# Antibody Fv edits against 60S ribosomal protein L36

Target, 60S ribosomal protein L36: MCRQIAREVVGLAPYERRILDMIKTGGSSADKRIYKFAKRRLGSHKRALAKREDIKNVNSQQRARAAAH

Starting Fv, with its heavy (HC) and light (LC) chains each numbered sequentially: VH: EVQLQQSGPELVKPGASVKMSCKASGYTFTDYFIHWNKQSHGKSLEWIGYIDGDGDATGYNHKFKGKATLTVDKSSSTAYMDVRTLTSEDSAVYYCGREEDFAIAYWGQGTTLTVSS VL: DVLMTQTPLSLPVSLGDQASISCRSSQTEHPELLRLLLEWYLQKPGQSPKLLIYKASNRASGVPDRFSGSGSGTDFTLKISRVEAEDLGVYYCFQSFQVPFTFGGGTKLEIK

A model of the two together, with the target as the first chain:
């Protein structure tokens, strides 16, 4: 659990950090732009959707941790 | 090499509609968004909207909702913009541009629209 | 709508001078994130705009290193360390942070 959280926050690749930043700036209206960006990096529809959802989960965990202090 | 070839100049009367095109080559059309921008003579650029290359996602500047309609034809790798109910205020150069890393990295040569009374 | 204000409107220079162009946004929800979606474009006379800088400070492919972008929050700057004739034209900042995406009013770089 602690290793997984640390990797998702600290160990993000540059393009994954870009996705995280875009999630923070846009709501659901940015989802397709984020997907297209991820697909270009990963080359796969399935991997792009999975990555977007993974980073959305990272964002949710960061927000939950910030709320708990 | 990425290229965006826009349709030629248009001279139209007020009240008409025009449909201009942006033909893409050198990349996988359905993987990228196309943006449309307007530049009236002597003025800055205005963002109109974007459409993805597979045609199922759009975003519009509220100033152009109902005025401009963005579509694509995947089989010809071509983006289209239809501008309705033309007035002299629609006279401008219109640019298409392909998004790369959330910036407009490639631009077409522009289509000049003149709406003449 | 986010207003992008550029200064100066006209910037006369001699070749070889340093040029500095300012872009300031109106208030946004998360100004600390604006730099991630802040670009600079150059439109040379009779040409389409061309991307110079993205993410406020990253040079686009093929852009000479005499161009540099900086800034954070709502204030951004484009600098040209040694102006060349090919640098003349109108410079636009652009935000794609908040719909509608908006350009600055432009800064014309010209020879005095």
């Amino acid at each position: 659990m602690c290793r997984q959280i640390a990797r998702e926050v600290v160990g993000l690749a540059p393009y994954e950090r870009r996705i995280l930043d875009m999630i923070k700036t846009g709501g659901s209206s940015a989802d397709k732009r984020i997907y297209k960006f991820a697909k270009r990096r990963l080359g796969s529809h399935k991997r792009a959707l999975a990555k977007r959802e993974d980073i959305k989960n990272v964002n949710s965990q960061q927000r939950a941790r910030a709320a708990a202090h | 090499e990425v290229q965006l070839q826009q349709s030629g100049p248009e001279l139209v009367k007020p009240g008409a509609s025009v449909k201009m095109s942006c033909k893409a080559s050198g990349y996988t059309f359905t993987d990228y968004f196309i943006h449309w921008n307007k530049q009236s003579h002597g003025k800055s650029l205005e963002w109109i909207g974007y459409i993805d290359g597979d045609g199922d996602a759009t975003g519009y500047n509220h100033k152009f909702k109902g005025k401009a309609t963005l579509t694509v034809d995947k089989s010809s790798s071509t983006a289209y913009m239809d501008v309705r109910t033309l007035t002299s205020e629609d006279s401008a150069v219109y640019y298409c541009g392909r998004e790369e890393d959330f910036a407009i990295a490639y631009w077409g040569q522009g289509t000049t629209l003149t709406v003449s009374s | 709508d986010v207003l992008m204000t550029q200064t100066p409107l006209s910037l006369p220079v001699s070749l070889g001078d340093q040029a500095s162009i300012s872009c300031r946004s109106s208030q946004t929800e998360h100004p600390e994130l604006l730099r991630l979606l802040l670009e600079w474009y150059l439109q040379k006379p009779g040409q389409s705009p061309k991307l110079l800088i993205y993410k406020a400070s990253n040079r686009a492919s093929g852009v000479p290193d005499r161009f540099s972008g900086s800034g954070s929050g709502t204030d951004f700057t484009l600098k040209i360390s040694r102006v060349e004739a090919e640098d003349l034209g109108v410079y636009y900042c652009f935000q794609s942070f908040q719909v509608p995406f908006t350009f600055g009013g432009g800064t014309k770089l010209e020879i005095k």

All structures and binding effects here are computed predictions, not experimental measurements.

## HC D31W

HC D31 forms a salt bridge with target K39 and a backbone hydrogen bond to R40. What happens with tryptophan in its place?

Prediction: The mutant comes out behind the starting design, which remains the working design. It has no reliable modelled pose, so its contacts are unknown. Lost charge or added bulk could be responsible.

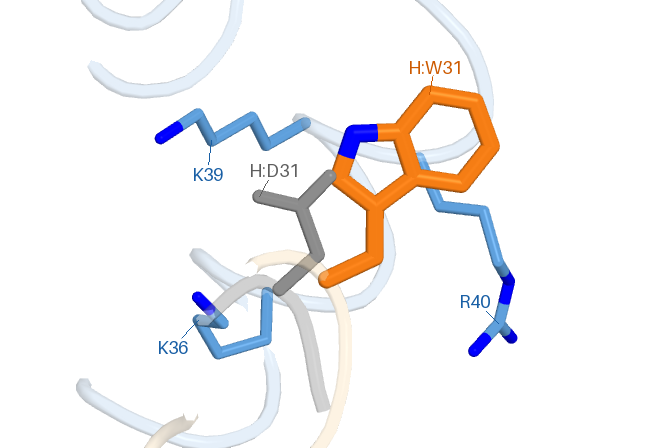
HC D31W near target K36, K39 and R40, with the old side chain gray, the new one orange and target residues blue. Only one of the repeated predictions is pictured each time, with dashes for its possible hydrogen bonds; the text goes by what most predictions agree on, which may be fewer bonds.

## HC D101N

HC D101 holds target R18 through a salt bridge and a backbone hydrogen bond, and touches F37. Can an amide stand in for the acid?

Prediction: This is a poorer predicted binder, with an uncertain pose, and it is dropped. Asparagine keeps nearly the same shape, which suggests that the negative charge matters beside R18.

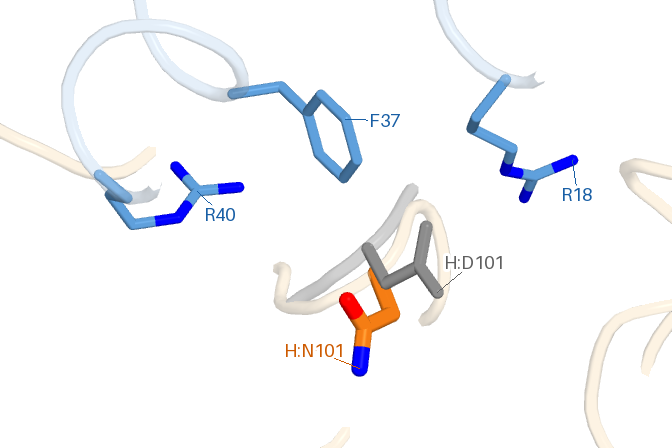
HC D101N with target R18, F37 and R40.

## HC D101G, F102L and A103R

HC D101 pairs with target R18, HC F102 rests against R18, M22, R33 and F37, and HC A103 has no steady contact. How does rewriting this stretch of CDR-H3 fare?

Prediction: It falls far behind in the prediction and is discarded. No clear pose emerges. Losing an acid and a ring while adding positive charge probably suits this basic surface poorly, though the effects cannot be separated.

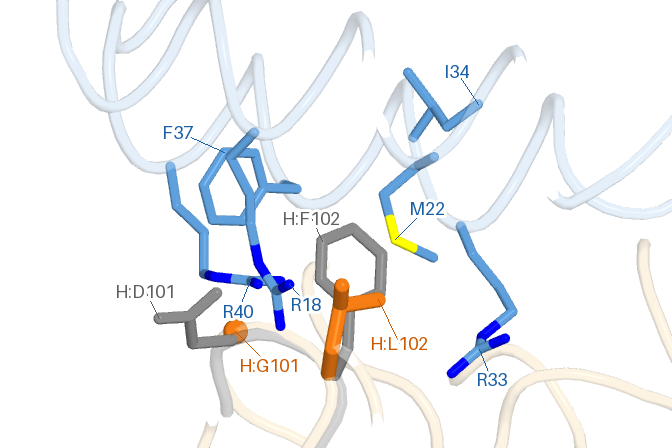
HC F102L and D101G with target R18, M22, R33 and F37.

## HC D31T with LC L33V and L37F

HC D31 engages target K39 and R40, LC L33 touches K24 and T25, and LC L37 touches M22. What follows from replacing the acid and resizing both leucines?

Prediction: The combination is predicted to impair binding greatly and is not kept. Without a dependable pose, the lost salt bridge cannot be weighed against altered hydrophobic fit.

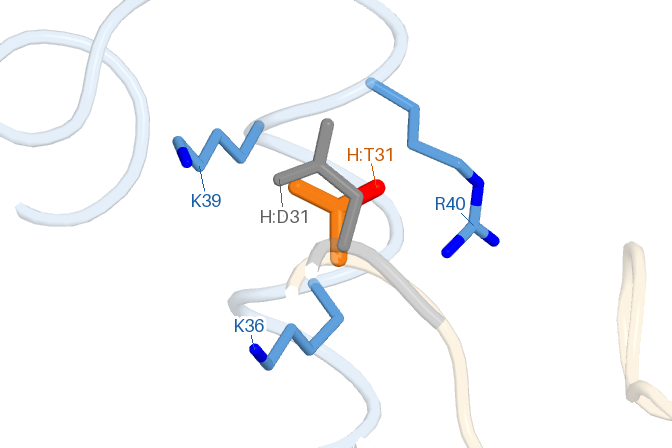
HC D31T with target K36, K39 and R40.

## HC Y50G, E99D and F102R

Target R33 lies against HC Y50 and F102 and forms a salt bridge with HC E99. How does it respond when all three change?

Prediction: The mutant is a much poorer predicted binder, cannot be placed reliably and is set aside. Plausibly, R33 loses its aromatic surroundings while facing a shorter acid and a repelling arginine.

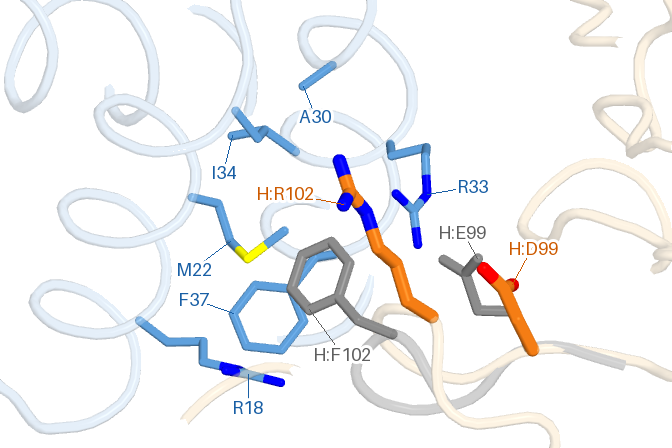
HC F102R and E99D with target R18, M22, R33 and F37.

## LC F101Q

LC F101 also lies against target R33. Does polar glutamine suit this spot?

Prediction: This edit alone comes out far behind, leaving the pose in doubt and the working design unchanged. An aromatic face can support an arginine through packing and cation–π attraction, which glutamine probably cannot reproduce.

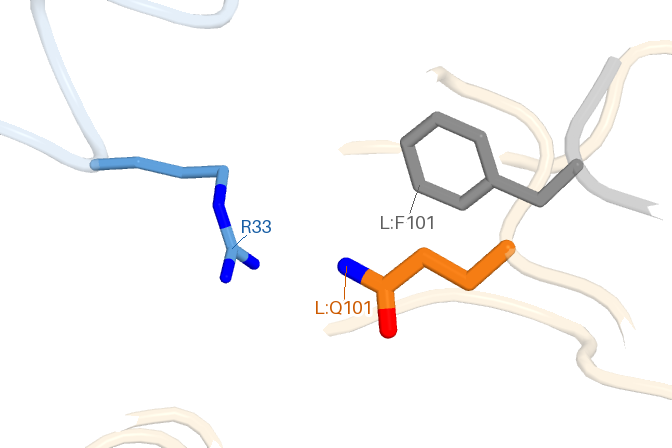
LC F101Q beside target R33.

## HC D101W with LC L36F and F101Y

HC D101 pairs with target R18. LC L36 makes a backbone hydrogen bond to R18 and touches D21, while LC F101 meets R33. What do larger, aromatic side chains bring?

Prediction: Predicted binding is far poorer, no pose is convincing, and the mutant is dropped. Losing the HC D101 charge may contribute, as may crowding, but no edit is isolated.

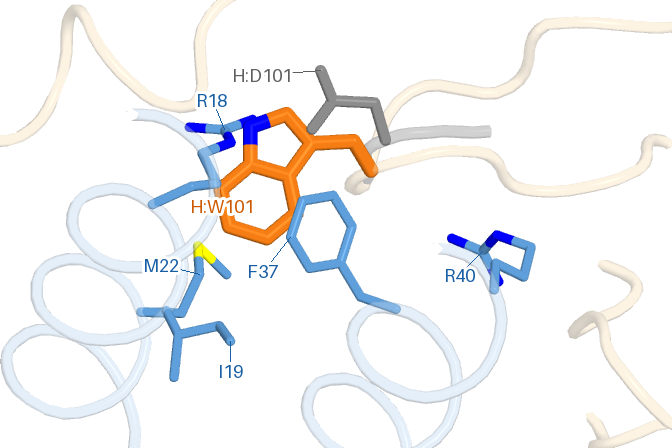
HC D101W with target R18, M22 and F37.

## HC Y32H, Y50T and D56A

HC Y32 leans on target R40, HC Y50 leans on R33, and HC D56 makes a salt bridge with K32. How do smaller residues perform?

Prediction: They come out behind and are not carried forward. The pose is unresolved, but reduced aromatic surface and a missing acid are both plausible costs.

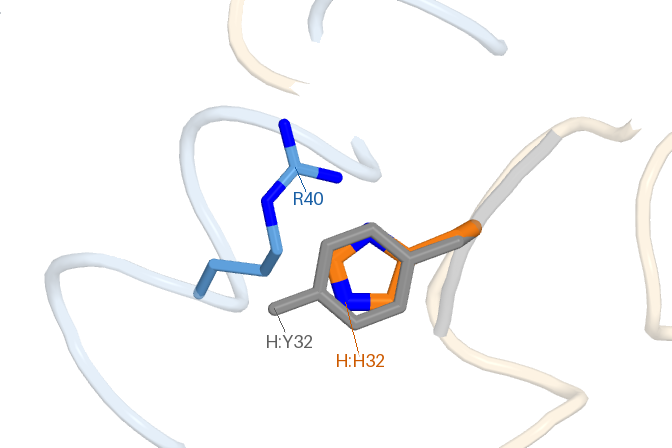
HC Y32H beside target R40.

## LC V99K

LC V99, in CDR-L3, has no steady contact with the target. What does lysine do here?

Prediction: The mutant comes out ahead in the prediction and becomes the working design. LC K99 only grazes target S29, and HC D52 loses its packing against K36. These contacts do not explain the gain.

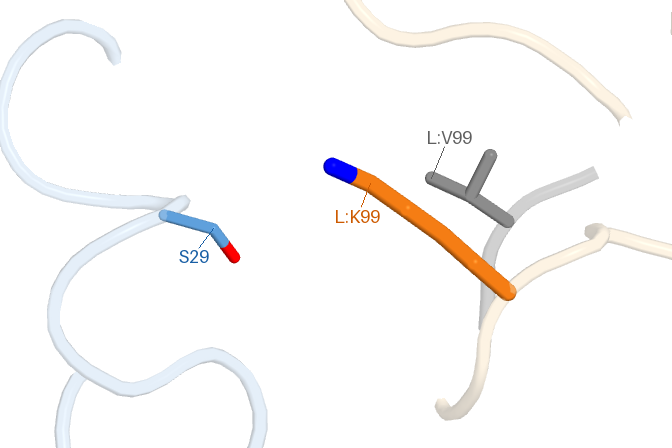
LC V99K beside target S29.

## HC Y50S

The ring of HC Y50 sits against target R33. Can serine, a much smaller hydroxyl-bearing residue, take over?

Prediction: The edit is predicted to impair binding severely and is discarded. Although the pose is uncertain, the ring probably matters: the earlier mutants with glycine or threonine here also fell behind, albeit with other edits.

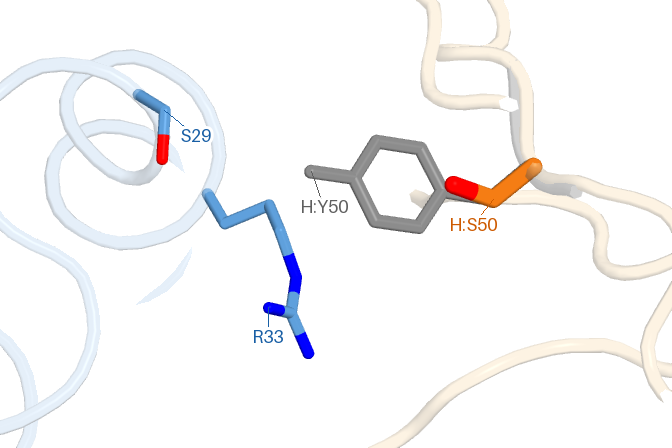
HC Y50S with target S29 and R33.

## HC Y32W, D56S and F102W

HC Y32 touches target R40, HC D56 pairs with K32, and HC F102 fits among R18, M22, R33 and F37. What comes of larger rings and one less acid?

Prediction: This much poorer predicted binder has no trustworthy pose and is not kept. Either tryptophan may be too large, or K32 may miss its partner.

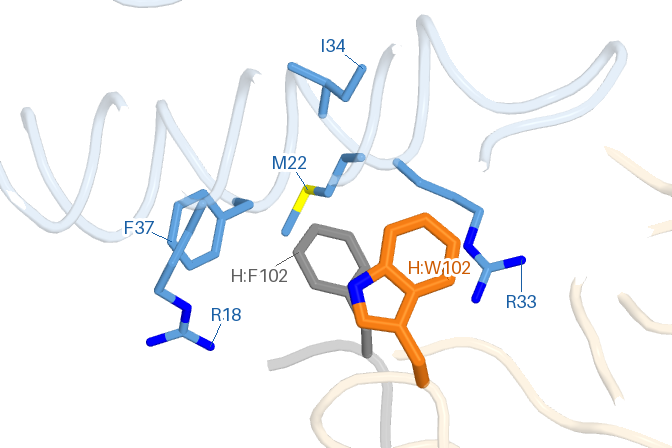
HC F102W with target R18, M22, R33 and F37.

## HC Y32A, D54G and F102W

HC D54 forms salt bridges with target K32 and K36, HC Y32 meets R40, and HC F102 covers the patch around M22 and F37. How does tryptophan fare alongside two truncations?

Prediction: The mutant lands far behind, with no settled pose, and is dropped. F102W is shared with the previous mutant, but both also remove an acid and alter HC Y32, so the cause stays open.

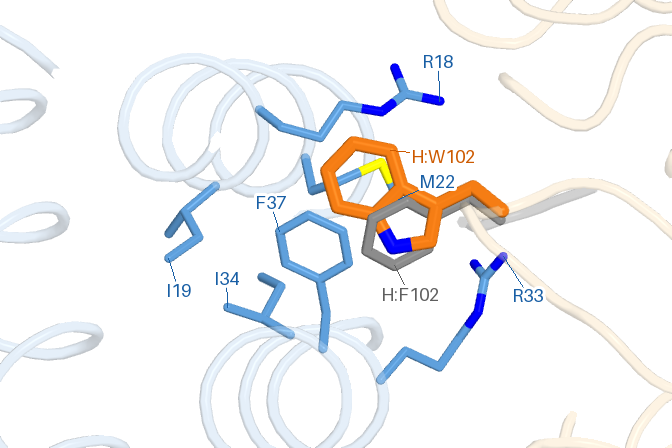
HC F102W amid target R18, M22, R33 and F37.

## LC F97G

LC F97 rests against target T25. What happens when its side chain is removed?

Prediction: The result is a better predicted binder and the new working design. LC G97 only brushes T25, while HC D52 regains its packing against K36. Removing the ring may let the loop or target settle more comfortably.

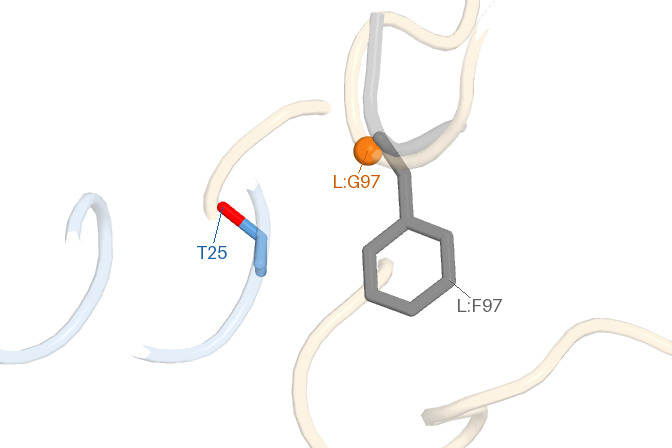
LC F97G beside target T25.

## HC E99Y

HC E99 makes a salt bridge with target R33, which already has aromatic neighbours. Would another ring serve in place of the acid?

Prediction: The edit is predicted to impair binding sharply and is set aside, its pose undetermined. R33 probably needs a countercharge. The earlier mutant containing E99D also lost, so reach may matter too, though other edits accompanied it.

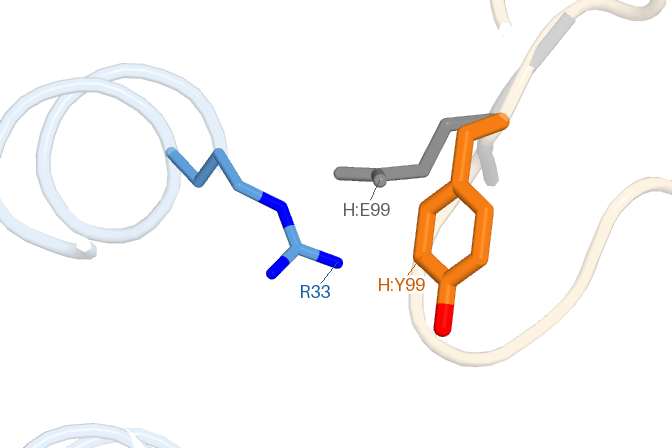
HC E99Y beside target R33.

## HC D101T

In the working design, HC D101 still has its salt bridge and backbone hydrogen bond to target R18. Is a small, polar threonine enough?

Prediction: The mutant comes out far behind, lacks a credible pose and is dropped. As with asparagine, polarity seems unable to substitute for charge.

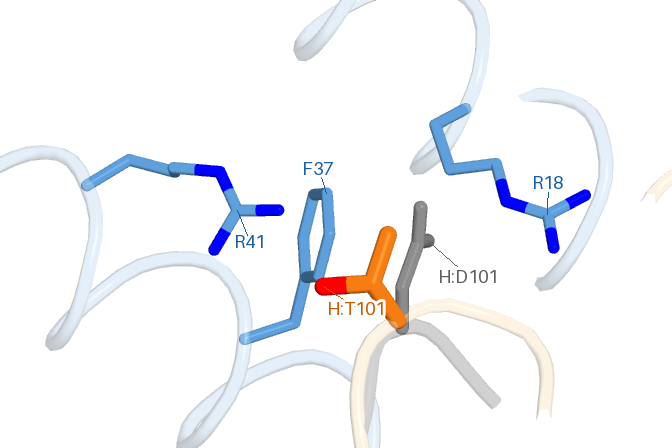
HC D101T with target R18, F37 and R41.

## LC K55Y

LC K55 lies against target R18, placing two positive side chains together. What does tyrosine change?

Prediction: It is predicted to improve binding and joins the working design. LC Y55 keeps the R18 contact and hydrogen-bonds to target D21. HC D101 gains contact with F37 and a salt bridge with R41, and LC G97 gains a backbone hydrogen bond to T25, while LC L36 loses its own to R18. The new bonds may account for the gain.

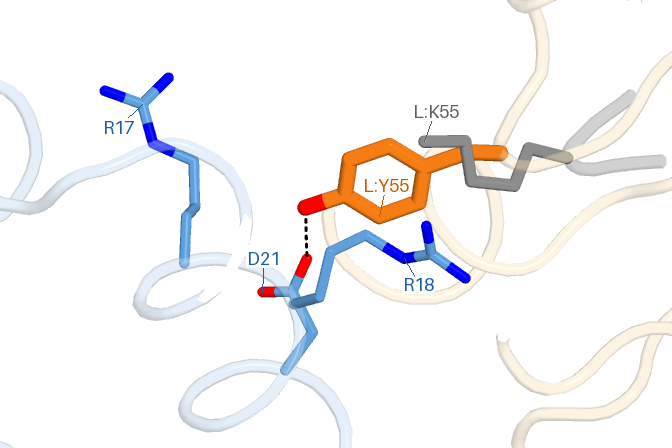
LC K55Y with target R17, R18 and D21.

## HC F33S

HC F33 lies across target K32, R33 and K36. What is the effect of shrinking it to serine?

Prediction: This is a far poorer predicted binder, with no well-defined pose, and it is discarded. The ring likely provides a platform for these long side chains that serine is too small to offer.

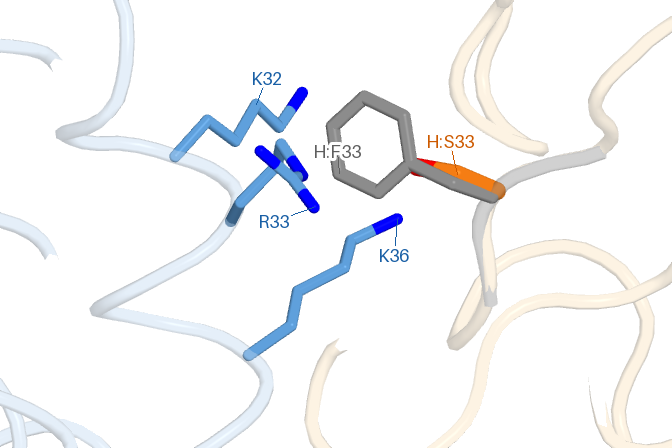
HC F33S with target K32, R33 and K36.

## LC R35K, L36A and Y55K

LC R35 has no steady contact, LC L36 touches target D21, and LC Y55 meets R18 and hydrogen-bonds to D21. What results from editing CDR-L1 while restoring lysine at LC 55?

Prediction: The mutant comes out ahead and becomes the working design. LC A36 recovers the backbone hydrogen bond to R18, and LC K35 has no steady contact. LC K55 again sits against R18 despite their like charges. The HC D101 contact with F37 and the LC G97 hydrogen bond to T25 disappear. Alanine may let the loop approach R18 more easily, but no single edit can take the credit.

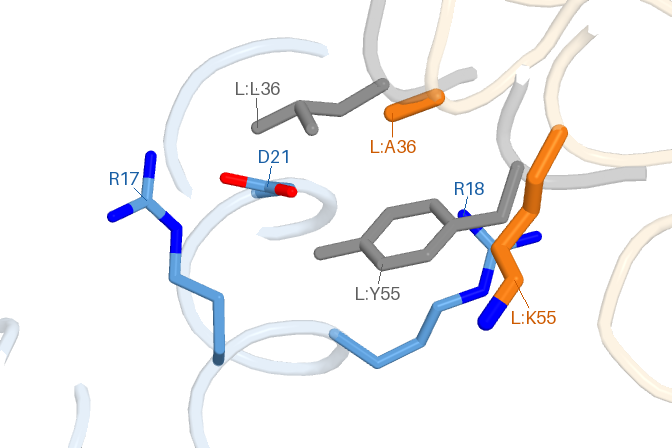
LC Y55K and L36A with target R17, R18 and D21.

## The resulting design and what the target favors

This last working design is the best overall: VH: EVQLQQSGPELVKPGASVKMSCKASGYTFTDYFIHWNKQSHGKSLEWIGYIDGDGDATGYNHKFKGKATLTVDKSSSTAYMDVRTLTSEDSAVYYCGREEDFAIAYWGQGTTLTVSS VL: DVLMTQTPLSLPVSLGDQASISCRSSQTEHPELLKALLEWYLQKPGQSPKLLIYKASNRASGVPDRFSGSGSGTDFTLKISRVEAEDLGVYYCFQSGQKPFTFGGGTKLEIK

It is a far better predicted binder than the start, with a confidently modelled interface. It carries LC R35K, L36A, F97G and V99K, with the HC unchanged.

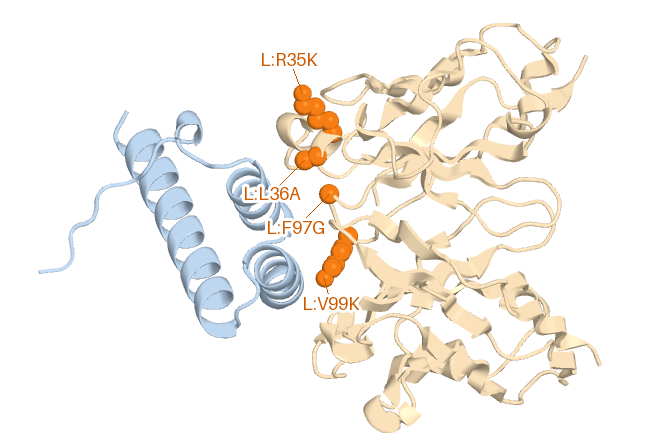
The whole final complex, with the target pale blue, the binder pale orange and side chains that differ from the start as orange spheres.

The predictions favor meeting this basic, helical surface with acids and aromatic rings. Single edits support aspartate at HC 101 for target R18, glutamate at HC 99 for R33, and rings at HC F33, HC Y50 and LC F101 around R33. HC D31 also fares better than tryptophan, although its K39 salt bridge is absent from the final model.

HC D52, D54 and D56 pair with target K32 or K36, HC Y32 meets R40, and HC F102 covers the patch around M22 and F37. These look worth keeping, but none was tested alone.

The predicted gains lie in the LC: glycine at 97 near target T25, lysine at 99 near S29 and, as part of a combination, alanine at 36 near R18. At LC 55, tyrosine beats lysine in a direct comparison, yet lysine appears in the best design. Above all, the predictions favor leaving the charges facing R18 and R33 intact and avoiding small or polar replacements for the rings around R33.